# Mutational analysis of a minibinder against a bacterial PTS EIIB type-4 domain

A helix-borne tryptophan is the most distinctive residue of the site examined here, on a bacterial PTS EIIB type-4 domain-containing protein. Leucine, tyrosine and methionine extend it into a hydrophobic patch, flanked by glutamates and by a loop carrying arginine and histidine. The starting design was an 81-residue helical minibinder. All structures and outcomes were computed from structure predictions, and none was measured.

Target sequence: MPIALYRIDDRLIHGQVVVGWGQPLELGFIVLVDDEVASSEWEQELYRMGVPPEMAVYFHTVGDAANQLAEFERNPKPGIVLVGDIGTMQRLVTASAGQVRTVNVGGVHHSPGRVGRLRYVFLTPAEEEGLKEMAAHGVDVTAQDVPSARPVPLAELLQSSPGA

Starting design: NLLKMAEKLIKFLEKMIKEVKDGGLDEDYIKELEKLLKIVKKLKKKAKKGGDEDDEEIDDELFEIRREIIKIYRKMKKEKQ

Computed backbone of the complex, before any changes:
């Protein structure tokens, strides 16, 4: 099955992913892509706590994940690929040599230097350029927090303001 | 689901506190971990009372606690080296 979603979510594995996307899409597995988490079985134990027993969880560096995308697509159920930030997704897109064709911006919450775009998306200028860079290389970038929400195209996202 | 996650975090924190005490590490780490344990126990109580509108807030707070646990772990790991 093709990977159902390549998602940027700064909370990684949480209820919105597991229940919100996992149930409607009948996801069979999660691939968490983070170089530090991939090297620490201790940290991986914490992330597994949020995953129901019927779902598999895999932890990989960016390079290992890129090399394994074809293998993940042999799974009879669809999966989700999760990264915690835009920079990590940029690295994955580059390392996968065109296999990542869509990117979901799911949650990038407020921190210093980020400008609000949606209730769930706050971006620095550098992060916005990262999204544009992926789009310039043919990646379809959309923002969508939950399956029932309207997907927001990148051009609309970069012109958006959450409050006004 | 949130109740089960809170229960697992409580057990994880209790184990971690024991390991830090047994390892003779800085007592300030134990105090931080015990503070997080109290917060998770409150969140477990909230999750038990249940209200679907509280679930997103509880999920967010449980995520923040997991992030704090990882920060403490990485700090302790660096100090052992």
């Amino acid at each position: 099955m093709p990977i159902a979603l390549y998602r940027i979510d700064d909370r990684l594995i949480h209820g919105q992913v597991v229940v919100g996307w996992g149930q409607p899409l009948e996801l069979g597995f999660i691939v968490l892509v983070d170089d530090e988490v991939a090297s620490s079985e201790w940290e991986q134990e914490l992330y597994r706590m949020g995953v129901p027993p019927e779902m598999a969880v895999y932890f990989h560096t960016v390079g290992d994940a890129a090399n394994q995308l074809a293998e993940f697509e042999r799974n009879p159920k669809p999966g989700i690929v999760l990264v915690g930030d835009i920079g990590t997704m940029q690295r994955l897109v580059t390392a996968s040599a065109g296999q990542v064709r869509t990117v979901n911006v799911g949650g990038v919450h407020h921190s210093p230097g980020r400008v609000g775009r949606l209730r769930y998306v706050f971006l620095t200028p550098a992060e916005e350029e990262g999204l544009k860079e992926m789009a310039a290389h043919g990646v379809d970038v959309t923002a969508q927090d939950v399956p029932s929400a309207r997907p927001v195209p990148l051009a609309e996202l970069l012109q958006s303001s959450p409050g006004a | 689901n949130l109740l089960k996650m809170a229960e697992k975090l409580i057990k994880f924190l209790e184990k971690m506190i024991k390991e830090v005490k047994d390892g003779g590490l800085d007592e300030d780490y134990i105090k931080e971990l015990e503070k997080l344990l109290k917060i998770v126990k409150k969140l477990k109580k909230k999750a038990k009372k249940g209200g679907d509108e509280d679930d997103e807030e509880i999920d967010d707070e449980l995520f923040e606690i997991r992030r704090e646990i990882i920060k403490i772990y990485r700090k302790m790991k660096k100090e052992k080296q």

In the starting model, binder helix 1 laid K8, F12 and M16 over the target patch formed by W42, L46 and M49. From helix 3, binder I69, I70 and Y73 covered target W42, E43, L46 and Y47, while binder R74 paired with target E36 and E43. Binder D59, D60, F63 and R66 met the target stretch from R11 to G15.

Each trial applied script-chosen mutations to the incumbent, the best design up to that point. All mutations refer to the binder.

## Trial 1: N1W, D59N and F63R

N1W, D59N and F63R together appeared highly unfavorable to predicted binding, and the starting design remained the incumbent. Binder D59 had hydrogen-bonded to the backbone of target G15, F63 had rested against target R11, and the terminal N1 had no consistent partner. The variant could not be placed reliably on the target. Setting an arginine beside target R11 while removing a nearby negative charge may have caused repulsion, but the individual effects were not separable.

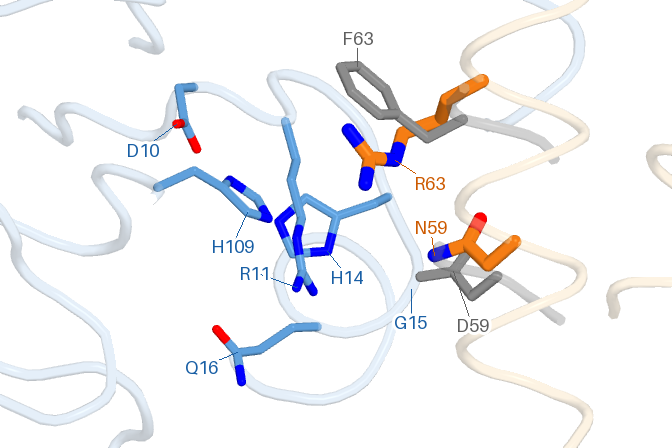
F63R and D59N near target R11, H14 and G15, with old side chains in gray, new ones in orange and target residues in blue. These views use one predicted model apiece and draw its polar contacts as dashes; only those that persist from model to model count as bonds in the text.

## Trial 2: F12M and Y73H

With F12M and Y73H applied, modelled binding stayed about the same, and the incumbent was kept. In helix 1, binder M12 touched target W42, L46 and M49 as the phenylalanine had, consistent with a flexible hydrophobic chain substituting for the ring. In helix 3, the smaller H73 stayed on target W42 but gave up the tyrosine's contact with E43. Binder I69 also left target L46. Either both mutations were tolerated or their effects cancelled.

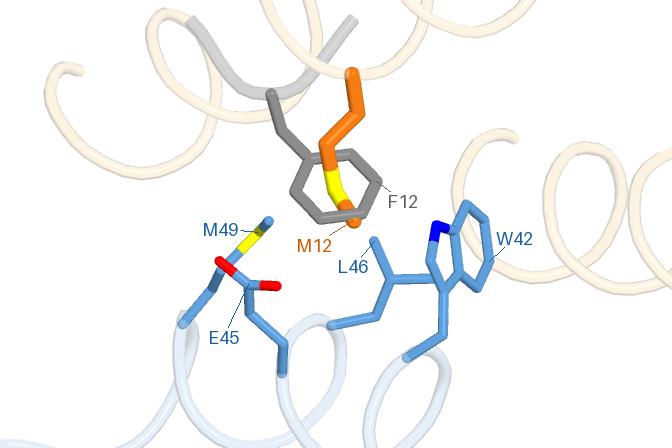
F12M beside target W42, E45, L46 and M49.

## Trial 3: N1D, D60N and R74M

N1D, D60N and R74M were computed to be a large loss for binding and were discarded. Binder D60 had formed a salt bridge with target R11, and R74 had done so with target E36 and E43. Position 1 had lain outside the interface. No dependable arrangement of the complex emerged, plausibly because neutral asparagine and methionine removed charge pairing at both ends of helix 3's contact surface.

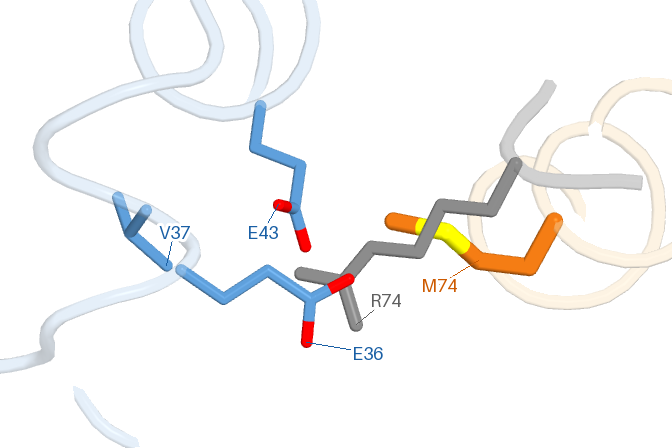
R74M near target E36, V37 and E43.

## Trial 4: F12P, Y73I and R74H

The combination of F12P, Y73I and R74H was expected to weaken the complex severely and was rejected. The original binder residues had covered target W42, L46 and M49 (F12), touched W42 and E43 (Y73), and paired with E36 and E43 (R74). The variant's position on the target was too uncertain to assign new contacts. Proline lacks the backbone NH that a helix needs, and histidine is shorter than arginine and usually uncharged, so several causes were possible.

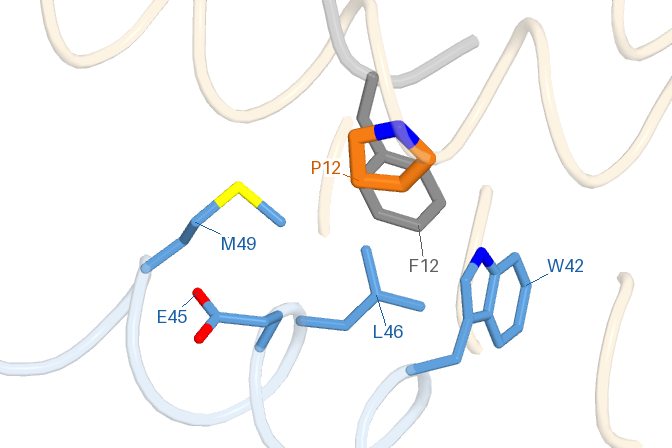
F12P beside target W42, L46 and M49.

## Trial 5: I30L and Y73H

I30L and Y73H rendered the binder stickier in the prediction, and this variant became the incumbent. As in trial 2, binder H73 retained target W42 without touching E43, and binder I69 lost target L46. Position 30, in helix 2, had no lasting target contact as either residue. The contacts therefore did not explain the gain. Leucine favors helices more than isoleucine does and might have steadied the fold, but neither mutation was tested alone.

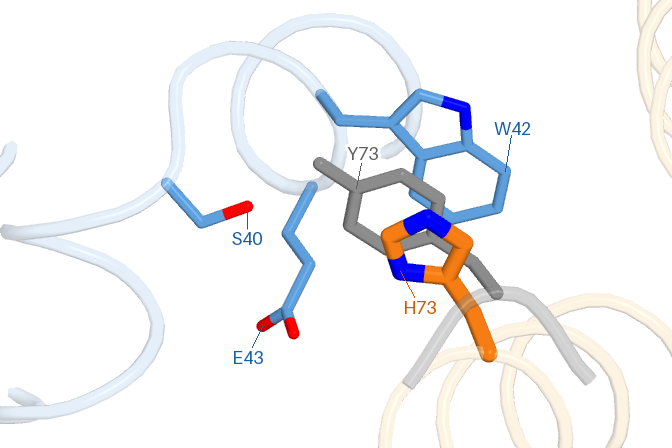
Y73H next to target S40, W42 and E43.

## Trial 6: N1G, M16L and R66T

Added to the new incumbent, N1G, M16L and R66T appeared favorable to modelled binding, and all were carried forward. Binder G1 stayed clear of the target, and L16 preserved the methionine's hydrophobic contact with target W42. In helix 3, R66 had hydrogen-bonded to the backbone of target I13 and leaned on L46 and Y47, whereas T66 touched only L46.

Elsewhere, binder M5 and F63 reached target G50, binder R67 bonded to the backbone of target R11, and binder D60 lost its salt bridge to that arginine. A shorter side chain at position 66 may have let the helices settle differently, although the gain belonged to the set as a whole.

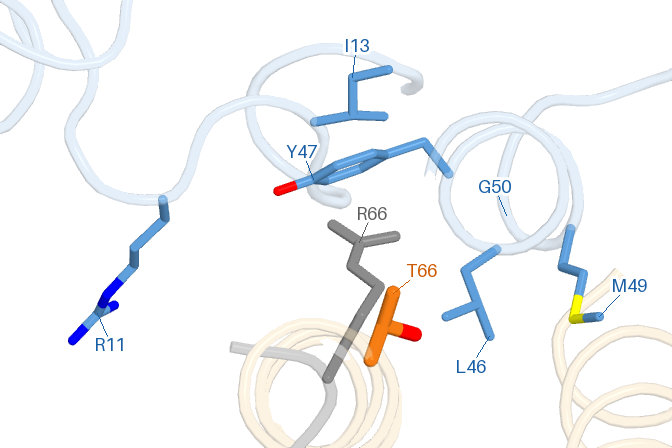
R66T among target I13, L46 and Y47.

## Trial 7: F12Y and R74Q

When F12Y and R74Q were applied, predicted binding weakened sharply, and the incumbent stood. Binder Y12 kept the ring's contacts with target W42, L46 and M49 and hydrogen-bonded to E45, which the phenylalanine had simply touched. Binder Q74 still reached target E36 and hydrogen-bonded to E43, but could not form arginine's salt bridges. Binder H73 also bonded to target E43, while binder D59 lost the backbone of target G15. The new hydrogen bonds apparently did not compensate for the lost charge pairing, or for a hydroxyl at the edge of a hydrophobic patch.

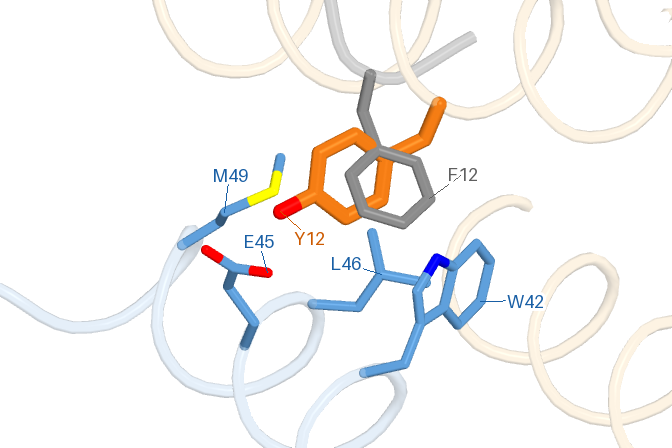
F12Y beside target W42, E45, L46 and M49.

## Trial 8: F12M and D60E

F12M with D60E amounted to a large computed loss for binding, and neither was retained. Binder M12 held target W42 and L46 but lost the phenylalanine's contacts with E45 and M49. Binder D60 had only grazed target H14, whereas the longer E60 hydrogen-bonded to it and formed a salt bridge with target R11. Binder E64 also paired with that arginine, and binder R67 moved from the backbone of target R11 to that of D10.

These polar gains did not rescue the design. Because F12M had been part of a neutral pair in trial 2, D60E was a suspect, though methionine also covered less of the patch in this background.

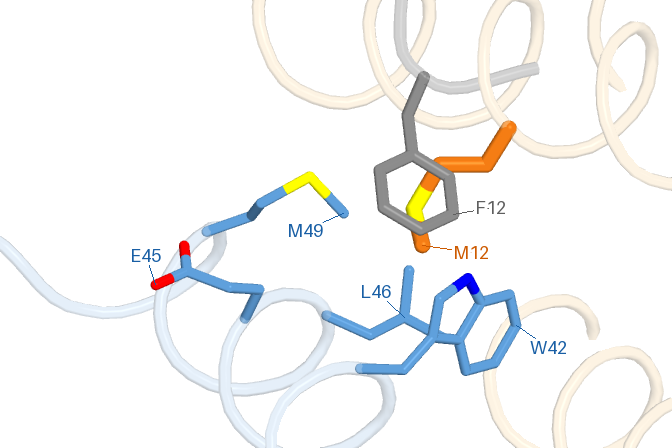
F12M with target W42, E45, L46 and M49.

## Trial 9: D54F and I70V

D54F and I70V were expected to weaken the complex and were not adopted. Binder position 54, previously away from the target, now placed a phenyl ring against target G15. Binder I70 had spanned target E43, L46 and Y47, but valine, one carbon smaller, reached only E43. Binder D60 regained its salt bridge with target R11 as binder R67 lost that residue's backbone. Poorer filling of the hydrophobic surface at position 70 was a reasonable explanation, though D54F could have contributed.

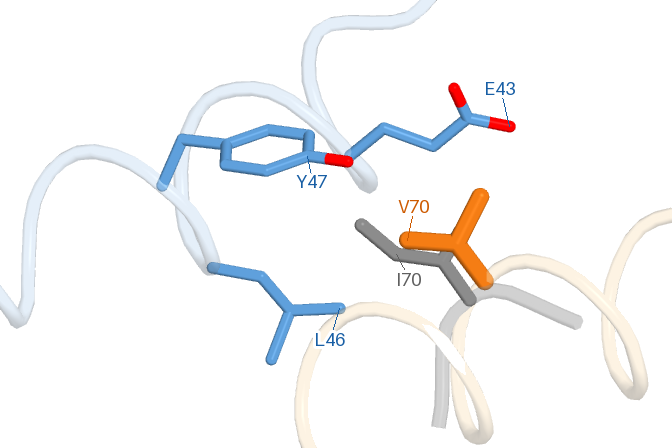
I70V facing target E43, L46 and Y47.

## Trial 10: D60E and I70V

D60E and I70V made the binder far less sticky in the prediction, leaving the incumbent in place. Binder E60 lay against target R11 and formed a salt bridge with it, in place of the aspartate's marginal contact with target H14. Binder V70 kept target E43 and Y47 but again lost L46. Binder T66 gained target Y47, and binder R67 lost its backbone bond to target R11. Both variants carrying D60E had now fared very poorly, suggesting that the longer acid fitted badly despite its complementary charge.

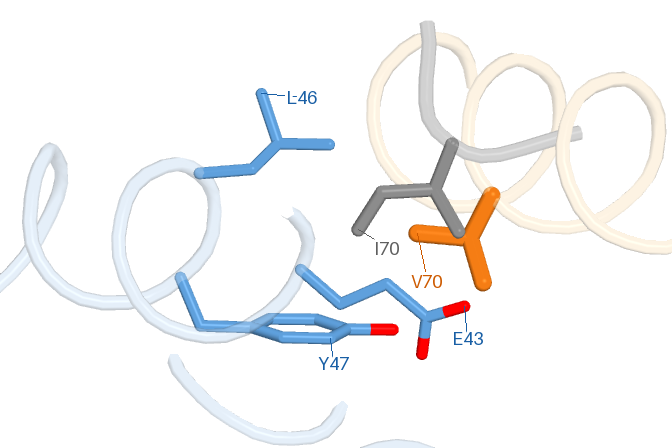
I70V alongside target E43, L46 and Y47.

## Trial 11: F12W and L16F

F12W and L16F appeared unfavorable to computed binding and were dropped. Binder W12 touched the same target residues as F12, namely W42, E45, L46 and M49, and F16 touched target W42 as leucine had. The larger rings thus found no new partners on the patch. Binder D60 again paired with target R11 while binder R67 lost its backbone bond there. Crowding around target W42 was conceivable, but the contacts offered no clear cause.

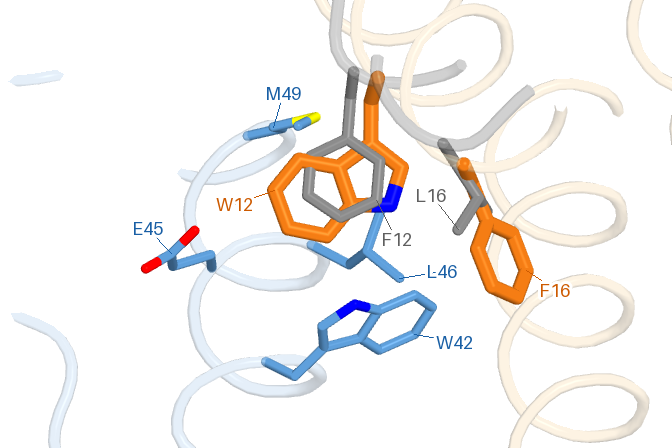
F12W and L16F over target W42, E45, L46 and M49.

## Trial 12: K8S, D59N and H73D

With K8S, D59N and H73D, modelled binding fell steeply, and the variant was set aside. The long chain of binder K8 had lain against target M49, which serine scarcely reached, and binder L9 also lost that contact. Binder N59 preserved the aspartate's bond to the backbone of target G15. Binder D73 stayed on target W42 and added a hydrogen bond to it, but brought a negative charge close to target E43. Repulsion there and reduced cover of target M49 may have outweighed new bonds from binder D60 to target H14 and G15.

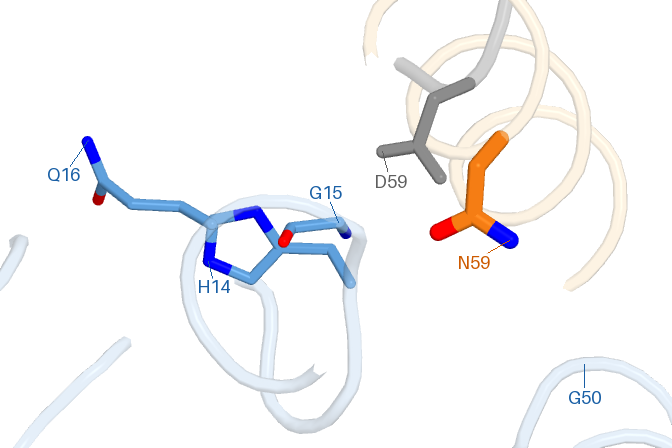
D59N near target H14, G15 and Q16.

## Trial 13: M5L and L9W

M5L and L9W were a large loss for predicted binding, and the incumbent was retained. In helix 1, binder L5 kept the methionine's contacts with target M49 and G50, and W9 extended the leucine's reach from target M49 to L46. However, binder K8 left target M49, and binder F63 left target I13 and H14, even as binder D59 and D60 gained contacts with that loop. The bulky indole may have displaced its neighbors, although its effect was not isolated.

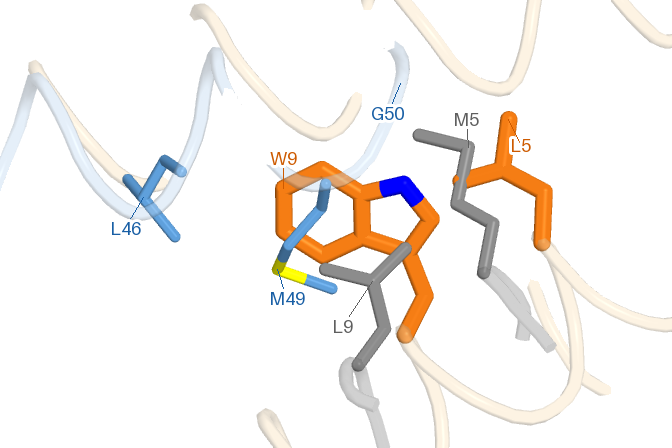
M5L and L9W beside target L46, M49 and G50.

## Trial 14: A47V and F63A

A47V and F63A were expected to strengthen the complex, and the variant replaced the incumbent. Binder position 47, in helix 2, made no persistent target contact before or after. Binder F63 had touched target I13, H14 and G50, whereas A63 sat against R11 and H14. Binder D59 gained a hydrogen bond to target H14, and binder K8 gained one to the backbone of target M49. Removing the ring may have allowed a closer approach to the loop, though A47V could have acted through the fold. Binder R67 lost its backbone bond to target R11 here too, so that loss alone was unlikely to explain the earlier declines.

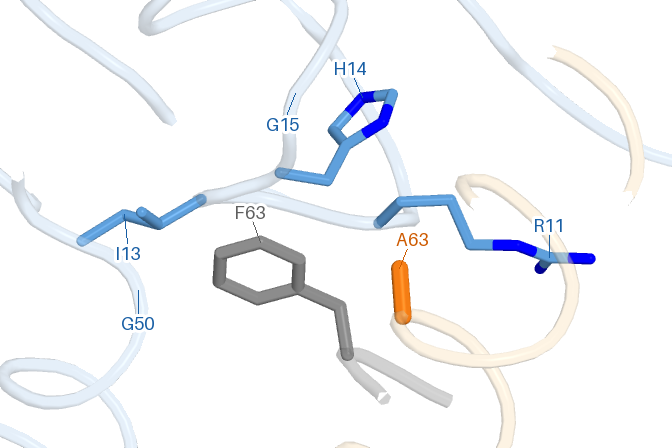
F63A among target R11, I13, H14 and G50.

## Trial 15: E14R and I70V

E14R and I70V left the binder less sticky in the model and were not carried forward. The charge reversal at binder position 14, in helix 1, involved no regular target contact. Binder V70 kept target E43 and Y47 but once more lost L46. Binder M5 also left target G50, and binder K8 lost its backbone bond to target M49. Every variant containing I70V had lost the contact between position 70 and target L46 and scored below its incumbent, which implicated the valine although it was never tested alone.

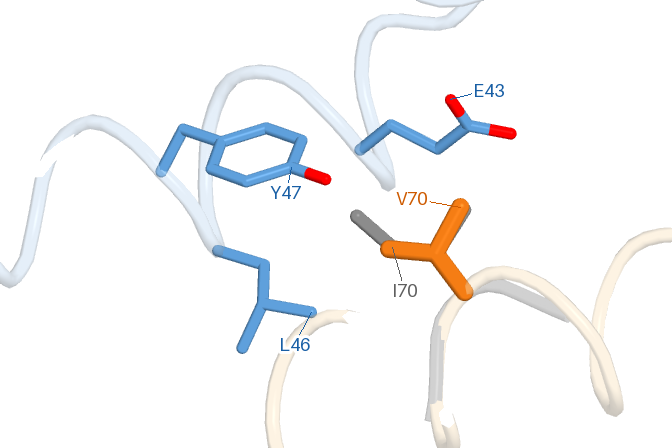
I70V opposite target E43, L46 and Y47.

## Final design

The best design overall came from trial 14 and carried N1G, M16L, I30L, A47V, F63A, R66T and Y73H. Its interface was modelled with confidence, and its predicted binding was far better than that of the starting design.

Final sequence: GLLKMAEKLIKFLEKLIKEVKDGGLDEDYLKELEKLLKIVKKLKKKVKKGGDEDDEEIDDELAEITREIIKIHRKMKKEKQ

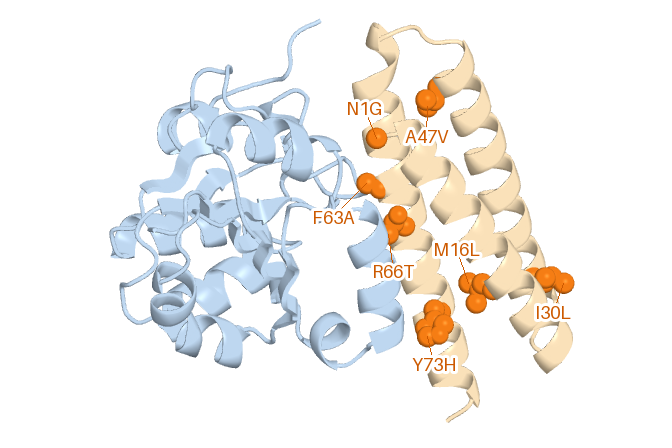
The final complex, with the target in pale blue, the binder in pale orange and side chains that differ from the start as orange spheres.

## What the predictions favored

On the target patch of W42, L46, Y47 and M49, the predictions favored hydrophobic side chains of moderate size. Binder M5, L9, F12, L16, I69 and I70 supplied these, helped by the long chain of K8 and the ring of H73. At target E36 and E43, they favored a long, positively charged residue, binder R74.

Along the target loop, the preferred design combined short acids with small neighbors. Binder D59 bonded to target H14 and the backbone of G15 and Q16, while binder D60 bonded to target H109 and joined binder E64 in pairing with target R11. Binder R67 held the backbone of target D10, and compact A63 and T66 replaced bulkier residues.

Since mutations were always tested in groups, the cautions are inferences. The predictions argued against proline or larger aromatics on the binding face of helix 1, valine at binder position 70, glutamate at 60, arginine at 63, an acid at 73 and loss of the positive charge at 74. Added hydrogen bonds or salt bridges did not by themselves signal better predicted binding, and the favored design kept the hydrophobic patch covered with complementary charges on either side.